Biochemist: The target is a bacterial Rieske domain-containing protein: MTGAEKGWTLRPQAPSIGTVLGPIGQWADGAAREFVFGAGLNAFRMLVVRKGSRVFGYVNLCPHYSLPLNVRADEFLSRDGARIMCRRHLAIFTVEDGMCIDGACIGAALDCVPLQIDPEGQVVIG

The starting design is an antibody Fv, numbered sequentially along each chain: VH: EVQLVQSGAEVKKPGASVKVSCKASGYTFTHYSIHWVRQAPGQGLEWIGYIKLRSGRPTYRRKFQGRVTMTADTSTSTVYMELSSLRSEDTAVYYCAREGDNDFIDYLAYWGQGTLVTVSS VL: DVQVTQSPSSLSASVGDRVTITCRSSQSVSNLAGLNFLSWYLHKPGKAPQLLIYEASTRASGVPDRFSGSGSGTDFTLTISSLQPEDFATYYCQQSLDDSWTFGQGTKVEIK

Structure prediction before any mutation:
């Protein structure tokens, strides 16, 4: 669900396109990390998942209730690392396009935050 | 065949530190968090915290923040818990425990045999 | 922090008795899907704790049918339908909804 509508950029405290998140080596293969921008209840929260040499970014909000996906810090994936999951209401999403494939919000998707890897191996928003 | 085998009993003086090991086998080490739970004599079970093995990142109960350190060595499938500035009330049996298989529900399905730590002057 | 409180703190019972232990949490331990993050453990001196029940009512592998769990939200019950000699132990409930896990204070079940 890449950003034809650019909805993520309109969220409170959203980071700028071009923001550097760090080198891809900071993620183990099949790992996820949260990044938080701003402060307070309207802080912008996003997750970044690494799968092989690729990275995938999403706003940390479940499409059904607009709550963070995770209850425990950085816990976004099934135990085998294969799926993104919302532990609050038991939804499962594909890593590659954020589509809900099981649970309460089948047919909905996570809000994509497009990522690139620059020539020096840095993960960059945009 | 999930097994968690802990290091042996320790006797320490107040102010010292103790490091307890928990060697895991029979499963994919990085797929599960390892928790630590203790029981002091005559007391109930007390949760200390856990370490997420894929990231190596621990979370500690606030009571232990600043005195406990959890680490792991993925090459040996071993988790360590170090408790510093020991006091007599830290005398307890310390258990490591692994979460169950369910992706959505958290519980402690497999337990180590326990390590007695005695703190006496 | 979510507090969980067991009742009674101890009880005396005979082999064959029905035993009921309650666990109450200070706030709901259910998620939006209705799953209950409440587990029950059995603990005997000198042995590791043993998982009995998870998700309020799901029996762990190898746990005899005489153990059952029920409840949702804030009120939970462990029932032993016919107490056996090996069931004299301390029982703990435990909530795991968030990163602040808590055990109940325990219920000691003693032989009468």
């Amino acid at each position: 669900m890449t950003g034809a509508e650019k909805g993520w950029t309109l969220r409170p405290q959203a980071p700028s396109i071009g923001t550097v998140l760090g080198p891809i080596g900071q993620w183990a293969d099949g790992a996820a990390r949260e990044f938080v921008f701003g402060a307070g209840l309207n802080a912008f929260r996003m997750l970044v998942v690494r799968k092989g040499s690729r990275v995938f970014g999403y706003v940390n909000l479940c499409p059904h209730y607009s709550l963070p996906l995770n209850v425990r810090a950085d816990e976004f994936l099934s135990r085998d690392g294969a799926r993104i999951m919302c532990r609050r209401h038991l939804a499962i999403f594909t890593v590659e396009d954020g589509m809900c494939i099981d649970g309460a919000c089948i047919g909905a998707a996570l809000d994509c935050v497009p990522l690139q890897i620059d020539p020096e191996g840095q993960v960059v928003i945009g | 065949e999930v097994q968690l085998v802990q290091s042996g009993a320790e006797v320490k003086k107040p102010g010292a530190s103790v490091k307890v090991s928990c060697k895991a086998s029979g499963y994919t080490f990085t797929h599960y968090s390892i928790h630590w739970v203790r029981q002091a004599p005559g007391q109930g079970l007390e949760w200390i915290g856990y370490i997420k093995l894929r990231s190596g990142r621990p979370t500690y109960r606030r009571k232990f923040q600043g005195r406990v350190t959890m680490t792991a060595d993925t090459s040996t499938s071993t988790v360590y818990m170090e408790l510093s500035s020991l006091r007599s009330e830290d005398t307890a049996v310390y258990y490591c425990a692994r979460e169950g298989d369910n992706d959505f529900i958290d519980y402690l399905a497999y337990w180590g045999q326990g390590t007695l730590v005695t703190v006496s002057s | 922090d979510v507090q969980v409180t067991q009742s009674p703190s101890s009880l005396s019972a005979s082999v064959g008795d029905r035993v009921t232990i309650t666990c109450r949490s200070s706030q709901s331990v259910s998620n939006l899907a209705g799953l209950n993050f409440l587990s029950w453990y059995l603990h005997k001196p000198g042995k590791a704790p043993q998982l009995l029940i998870y998700e309020a009512s799901t029996r762990a592998s190898g746990v005899p049918d005489r153990f059952s769990g029920s409840g949702s939200g804030t009120d939970f019950t462990l029932t032993i339908s016919s107490l056996q000699p090996e069931d004299f132990a301390t029982y703990y409930c435990q909530q795991s909804l968030d990163d602040s896990w808590t055990f109940g204070q325990g219920t000691k079940v003693e032989i009468k």

How does it sit?

Structural biologist: Every structure and binding outcome here is a computed prediction, with nothing measured experimentally. The Fv covers arginine-rich target loops. In CDR-H3, heavy-chain Asp106 forms salt bridges with target Arg72, Arg79 and Arg87, while heavy-chain Phe104 rests on target Met85, Leu90 and Ile92. CDR-L1 lies along target Arg88 to Leu90.

Biochemist: The first trial changes light-chain leucine 32 to isoleucine, in CDR-L1. What happens?

Structural biologist: It is predicted to be neutral, so the parent sequence stays. Isoleucine still touches target Tyr65 and Arg88 and adds His89, but loses the backbone hydrogen bond to Arg88. These changes may offset each other.

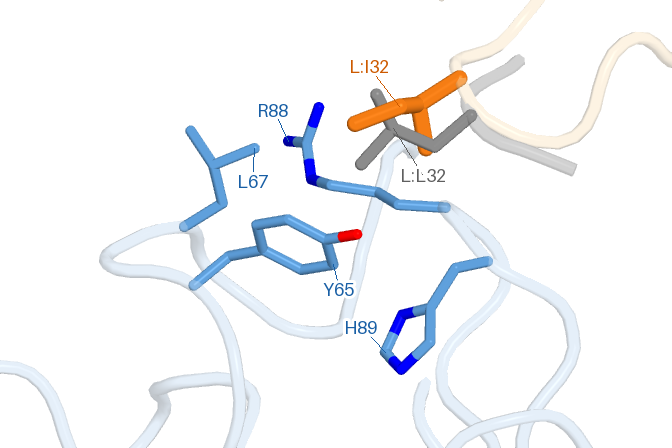
Light-chain leucine 32 (gray, old) to isoleucine (orange, new), with target Tyr65, Arg88 and His89 in blue. In every panel, a dashed line is a polar contact in that particular model; the text follows the consensus of the predictions, so the two can differ.

Biochemist: What about heavy-chain phenylalanine 104 to leucine with light-chain leucine 35 to proline?

Structural biologist: The calculation strongly disfavors the pair. Both original residues lean on target Leu90, but the variant cannot be placed reliably, so its contacts are unknown. Leucine may cover the hydrophobic patch less fully, or proline may distort CDR-L1.

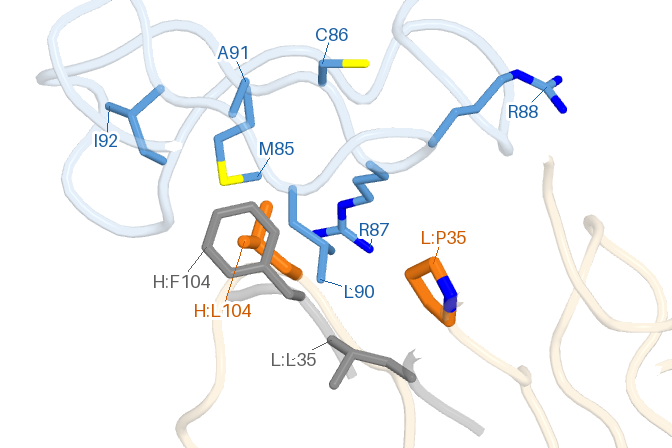
Heavy-chain phenylalanine 104 to leucine and light-chain leucine 35 to proline, with target Met85, Leu90 and Ile92.

Biochemist: And heavy-chain phenylalanine 104 to tryptophan, light-chain phenylalanine 37 to tryptophan and light-chain tryptophan 101 to phenylalanine?

Structural biologist: Together they are predicted to boost binding, and this becomes the parent sequence. Heavy-chain Trp104 keeps the hydrophobic patch and adds target Arg87. Where their predecessors only grazed the target, light-chain Trp37 lies against target Val71 and Arg87, and light-chain Phe101 against target Arg72. Aromatic rings suit arginine's flat surface, though no single mutation can be credited.

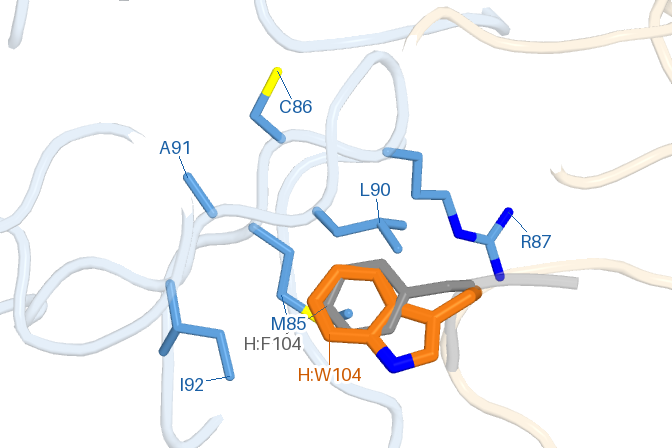
Heavy-chain phenylalanine 104 to tryptophan, with target Met85, Arg87, Leu90 and Ile92.

Biochemist: How about heavy-chain glycine 100 to glutamate, light-chain leucine 35 to alanine and light-chain aspartate 99 to tyrosine?

Structural biologist: That set is predicted to be highly deleterious. In the parent sequence, the glycine's backbone bonds to target Arg79, the leucine touches target Leu90, and the aspartate pairs with target Arg72. No dependable model of the new complex emerges, so crowding in CDR-H3, lost packing and lost charge pairing remain guesses.

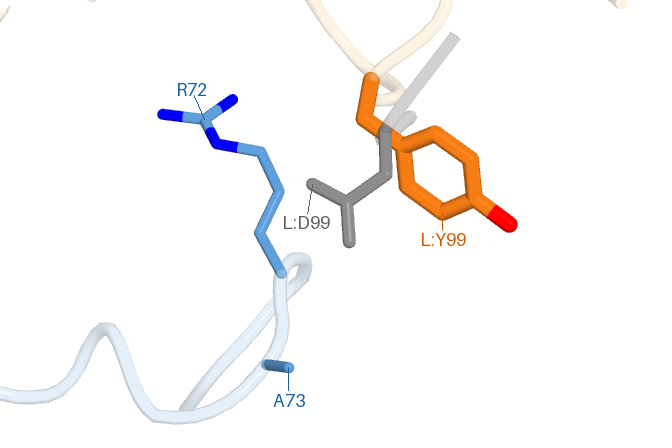
Light-chain aspartate 99 to tyrosine, with target Arg72 and Ala73.

Biochemist: What of heavy-chain tyrosine 50 to phenylalanine, heavy-chain aspartate 106 to asparagine and light-chain leucine 32 to proline?

Structural biologist: They are predicted to diminish binding. Lacking the hydroxyl, heavy-chain Phe50 loses a hydrogen bond to target Glu75 and touches Arg72 instead. Heavy-chain Asn106 trades its salt bridges for hydrogen bonds to target Glu75 and Arg79. Light-chain Pro32, which has no amide hydrogen, loses the backbone bond to target Arg88 and retains only His89. Any of these could contribute.

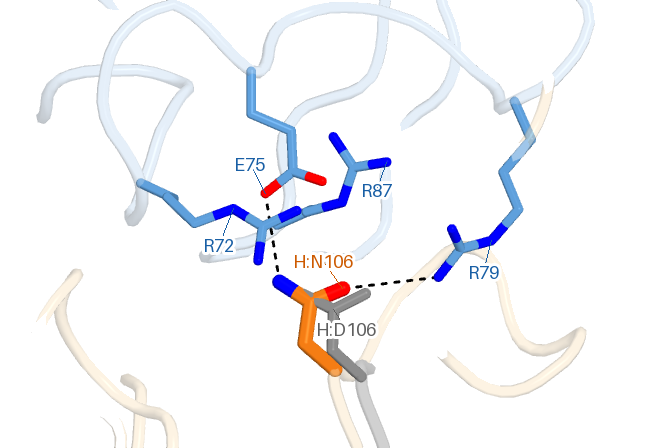
Heavy-chain aspartate 106 to asparagine, with target Arg72, Glu75, Arg79 and Arg87.

Biochemist: Next, heavy-chain tryptophan 104 back to phenylalanine, with light-chain aspartate 98 to serine?

Structural biologist: This is favored by the calculation, and both mutations enter the parent sequence. Phenylalanine gives up target Arg87 but still covers Met85, Leu90 and Ile92. The serine in CDR-L3, like the aspartate, only brushes target Arg72. Heavy-chain Asp103 also loses a salt bridge to target Arg79, so the contacts don't explain the gain.

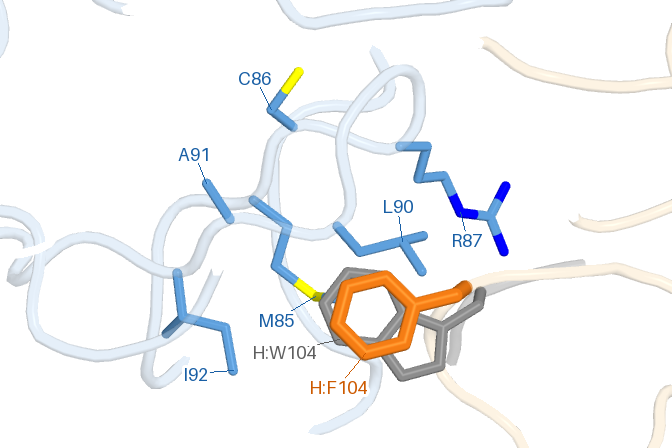
Heavy-chain tryptophan 104 to phenylalanine, with target Met85, Arg87, Leu90 and Ile92.

Biochemist: And heavy-chain arginine 54 to leucine with heavy-chain asparagine 102 to aspartate?

Structural biologist: The pair is predicted to be deleterious. In CDR-H2, leucine still touches target Gly30 but cannot reproduce arginine's hydrogen bonds to the target backbone at Arg79 and Asp80. Heavy-chain Asp102 keeps its backbone bond to target Arg79. That suggests the arginine is missed, although this trial doesn't isolate it.

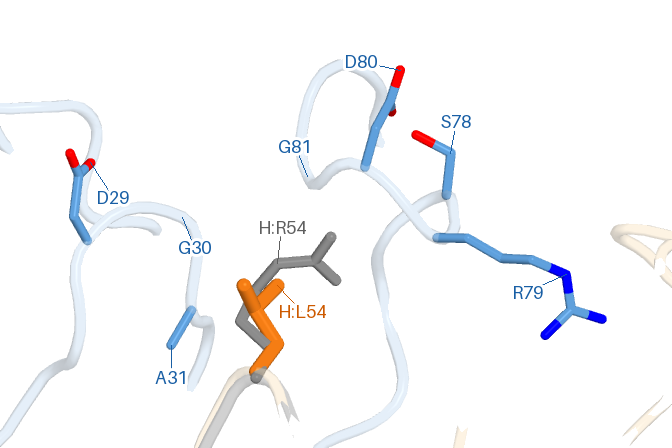
Heavy-chain arginine 54 to leucine, with target Gly30, Arg79 and Asp80.

Biochemist: What happens with heavy-chain aspartate 106 to asparagine plus light-chain phenylalanine 101 to glutamate?

Structural biologist: The calculation disfavors it. Asparagine hydrogen-bonds to target Arg72 and Arg79 but forfeits aspartate's salt bridges. Glutamate replaces ring packing on target Arg72 with a salt bridge. An acid there apparently cannot make up for losing both the ring and the more central charge.

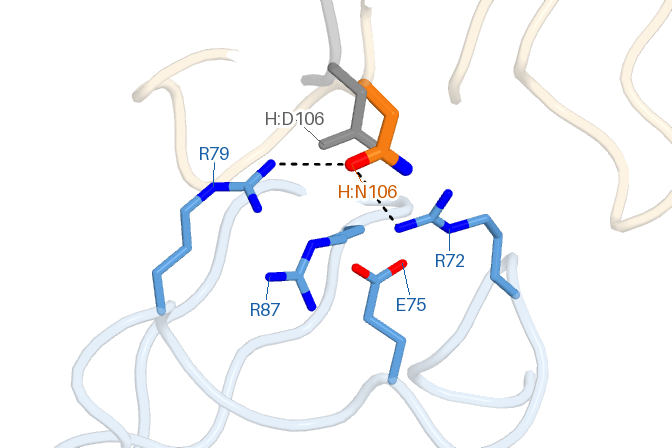
Heavy-chain aspartate 106 to asparagine, among target Arg72, Glu75, Arg79 and Arg87.

Biochemist: How does heavy-chain lysine 52 to tyrosine fare?

Structural biologist: It is predicted to boost binding greatly and joins the parent sequence. Both side chains lie against target Glu75, and the lysine makes no salt bridge there. With tyrosine, heavy-chain Tyr50 also presses on that glutamate, while heavy-chain Arg54 shifts a hydrogen bond from the backbone of target Asp80 to Gly30 and touches Ala31. The ring may help seat CDR-H2 as a whole.

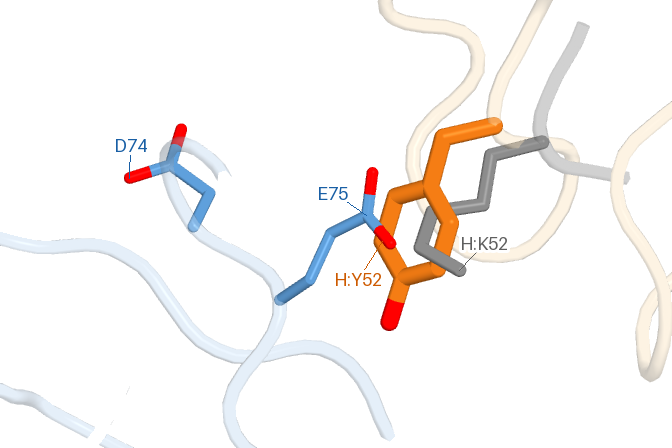
Heavy-chain lysine 52 to tyrosine, with target Asp74 and Glu75.

Biochemist: And heavy-chain histidine 31 to lysine, in CDR-H1?

Structural biologist: Predicted binding diminishes. Either residue contacts target Arg79 and Asp80, but heavy-chain Ile105 loses its backbone bond to that arginine. A full positive charge may sit poorly beside it.

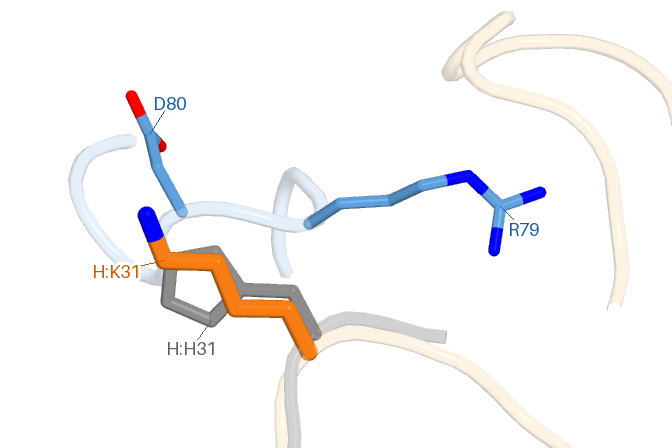
Heavy-chain histidine 31 to lysine, with target Arg79 and Asp80.

Biochemist: What about heavy-chain tyrosine 52 to arginine, heavy-chain isoleucine 105 to threonine and light-chain phenylalanine 101 to tyrosine?

Structural biologist: These are strongly disfavored by the calculation. Yet the arginine gains a salt bridge to target Glu75 and a hydrogen bond to the Asp74 backbone, the threonine keeps the backbone bond to target Arg79, and the new tyrosine adds a hydrogen bond to target Arg72. The contacts don't account for the drop, and extra polar bonds evidently guarantee nothing.

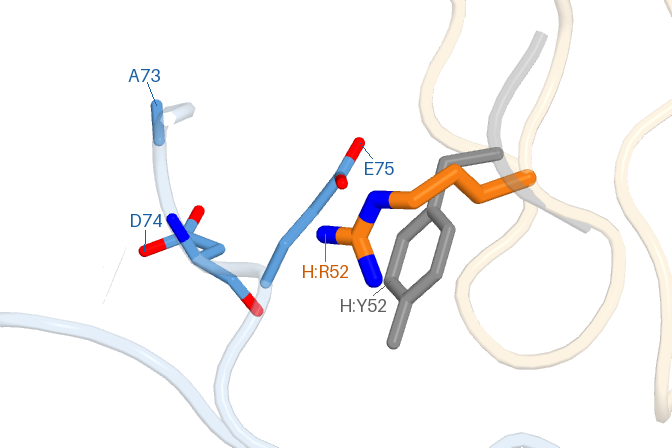
Heavy-chain tyrosine 52 to arginine, with target Ala73, Asp74 and Glu75.

Biochemist: What does light-chain leucine 32 to isoleucine do in the current parent sequence?

Structural biologist: Again it is predicted to be neutral, and leucine stays. Packing against target Tyr65, Arg88 and His89 persists while the backbone bond to Arg88 disappears, suggesting that bond is dispensable when the packing holds.

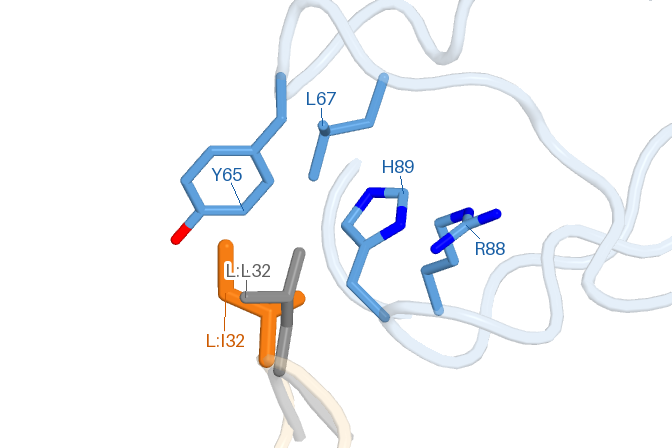
Light-chain leucine 32 to isoleucine, beside target Tyr65, Arg88 and His89.

Biochemist: And heavy-chain aspartate 103 to serine, heavy-chain aspartate 106 to glycine and light-chain asparagine 31 to tryptophan?

Structural biologist: The combination is predicted to diminish binding sharply. Serine loses contact with target Ser78 and the Arg79 backbone, and glycine abandons the arginine salt bridges. Tryptophan still touches target Arg88 but drops the hydrogen bond to the Arg87 backbone. Removing acids from this basic site is a plausible cause, though not separable from the light-chain mutation.

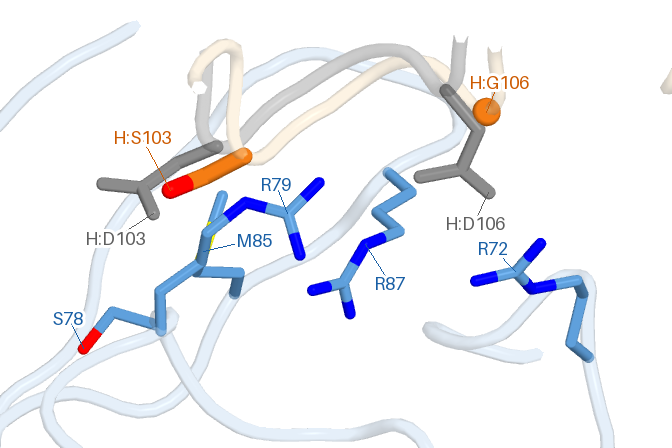
Heavy-chain aspartate 103 to serine and aspartate 106 to glycine, with target Arg72, Ser78, Arg79 and Arg87.

Biochemist: What about heavy-chain arginine 54 to glutamate?

Structural biologist: It is predicted to be severely deleterious. Arginine's hydrogen bonds to the target backbone at Gly30 and Arg79 give way to a bond at Ala31. Glutamate cannot donate to backbone carbonyls, so this position probably needs a long, positive donor, which also fits the earlier leucine trial.

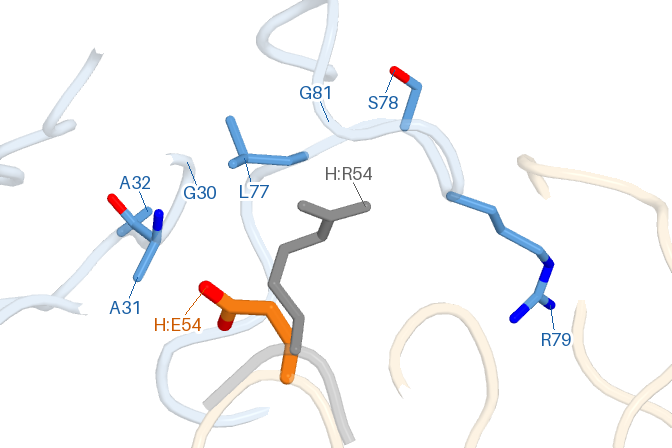
Heavy-chain arginine 54 to glutamate, with target Gly30, Ala31 and Arg79.

Biochemist: Which design comes out best overall?

Structural biologist: The one carrying heavy-chain lysine 52 to tyrosine and, in the light chain, phenylalanine 37 to tryptophan, aspartate 98 to serine and tryptophan 101 to phenylalanine. Its interface is confidently modelled, and the calculation strongly favors it over the start.

Its sequence is: VH: EVQLVQSGAEVKKPGASVKVSCKASGYTFTHYSIHWVRQAPGQGLEWIGYIYLRSGRPTYRRKFQGRVTMTADTSTSTVYMELSSLRSEDTAVYYCAREGDNDFIDYLAYWGQGTLVTVSS VL: DVQVTQSPSSLSASVGDRVTITCRSSQSVSNLAGLNWLSWYLHKPGKAPQLLIYEASTRASGVPDRFSGSGSGTDFTLTISSLQPEDFATYYCQQSLSDSFTFGQGTKVEIK

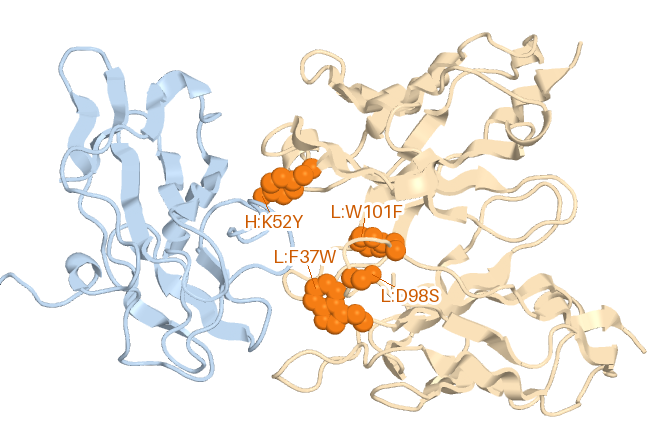
The whole final complex, with the target pale blue, the binder pale orange and side chains differing from the start as orange spheres.

Biochemist: So what does this target want from a binder?

Structural biologist: The predictions favor tyrosine at heavy-chain 52 against target Glu75, arginine at heavy-chain 54 reaching the target backbone, and histidine over lysine at heavy-chain 31. Single mutations support each of these, and show that light-chain 32 accepts leucine or isoleucine.

Combined mutations suggest the rest: aspartate at heavy-chain 106 among target Arg72, Arg79 and Arg87, another aspartate at heavy-chain 103, and an aromatic ring at heavy-chain 104 over target Met85, Leu90 and Ile92, helped by light-chain Leu35. Light-chain Trp37 and Phe101 supply rings against target Arg87 and Arg72. The predictions argue against stripping acids from CDR-H3, reversing the charge at heavy-chain 54, shrinking the side chains around target Leu90, or putting proline at light-chain 32 or 35.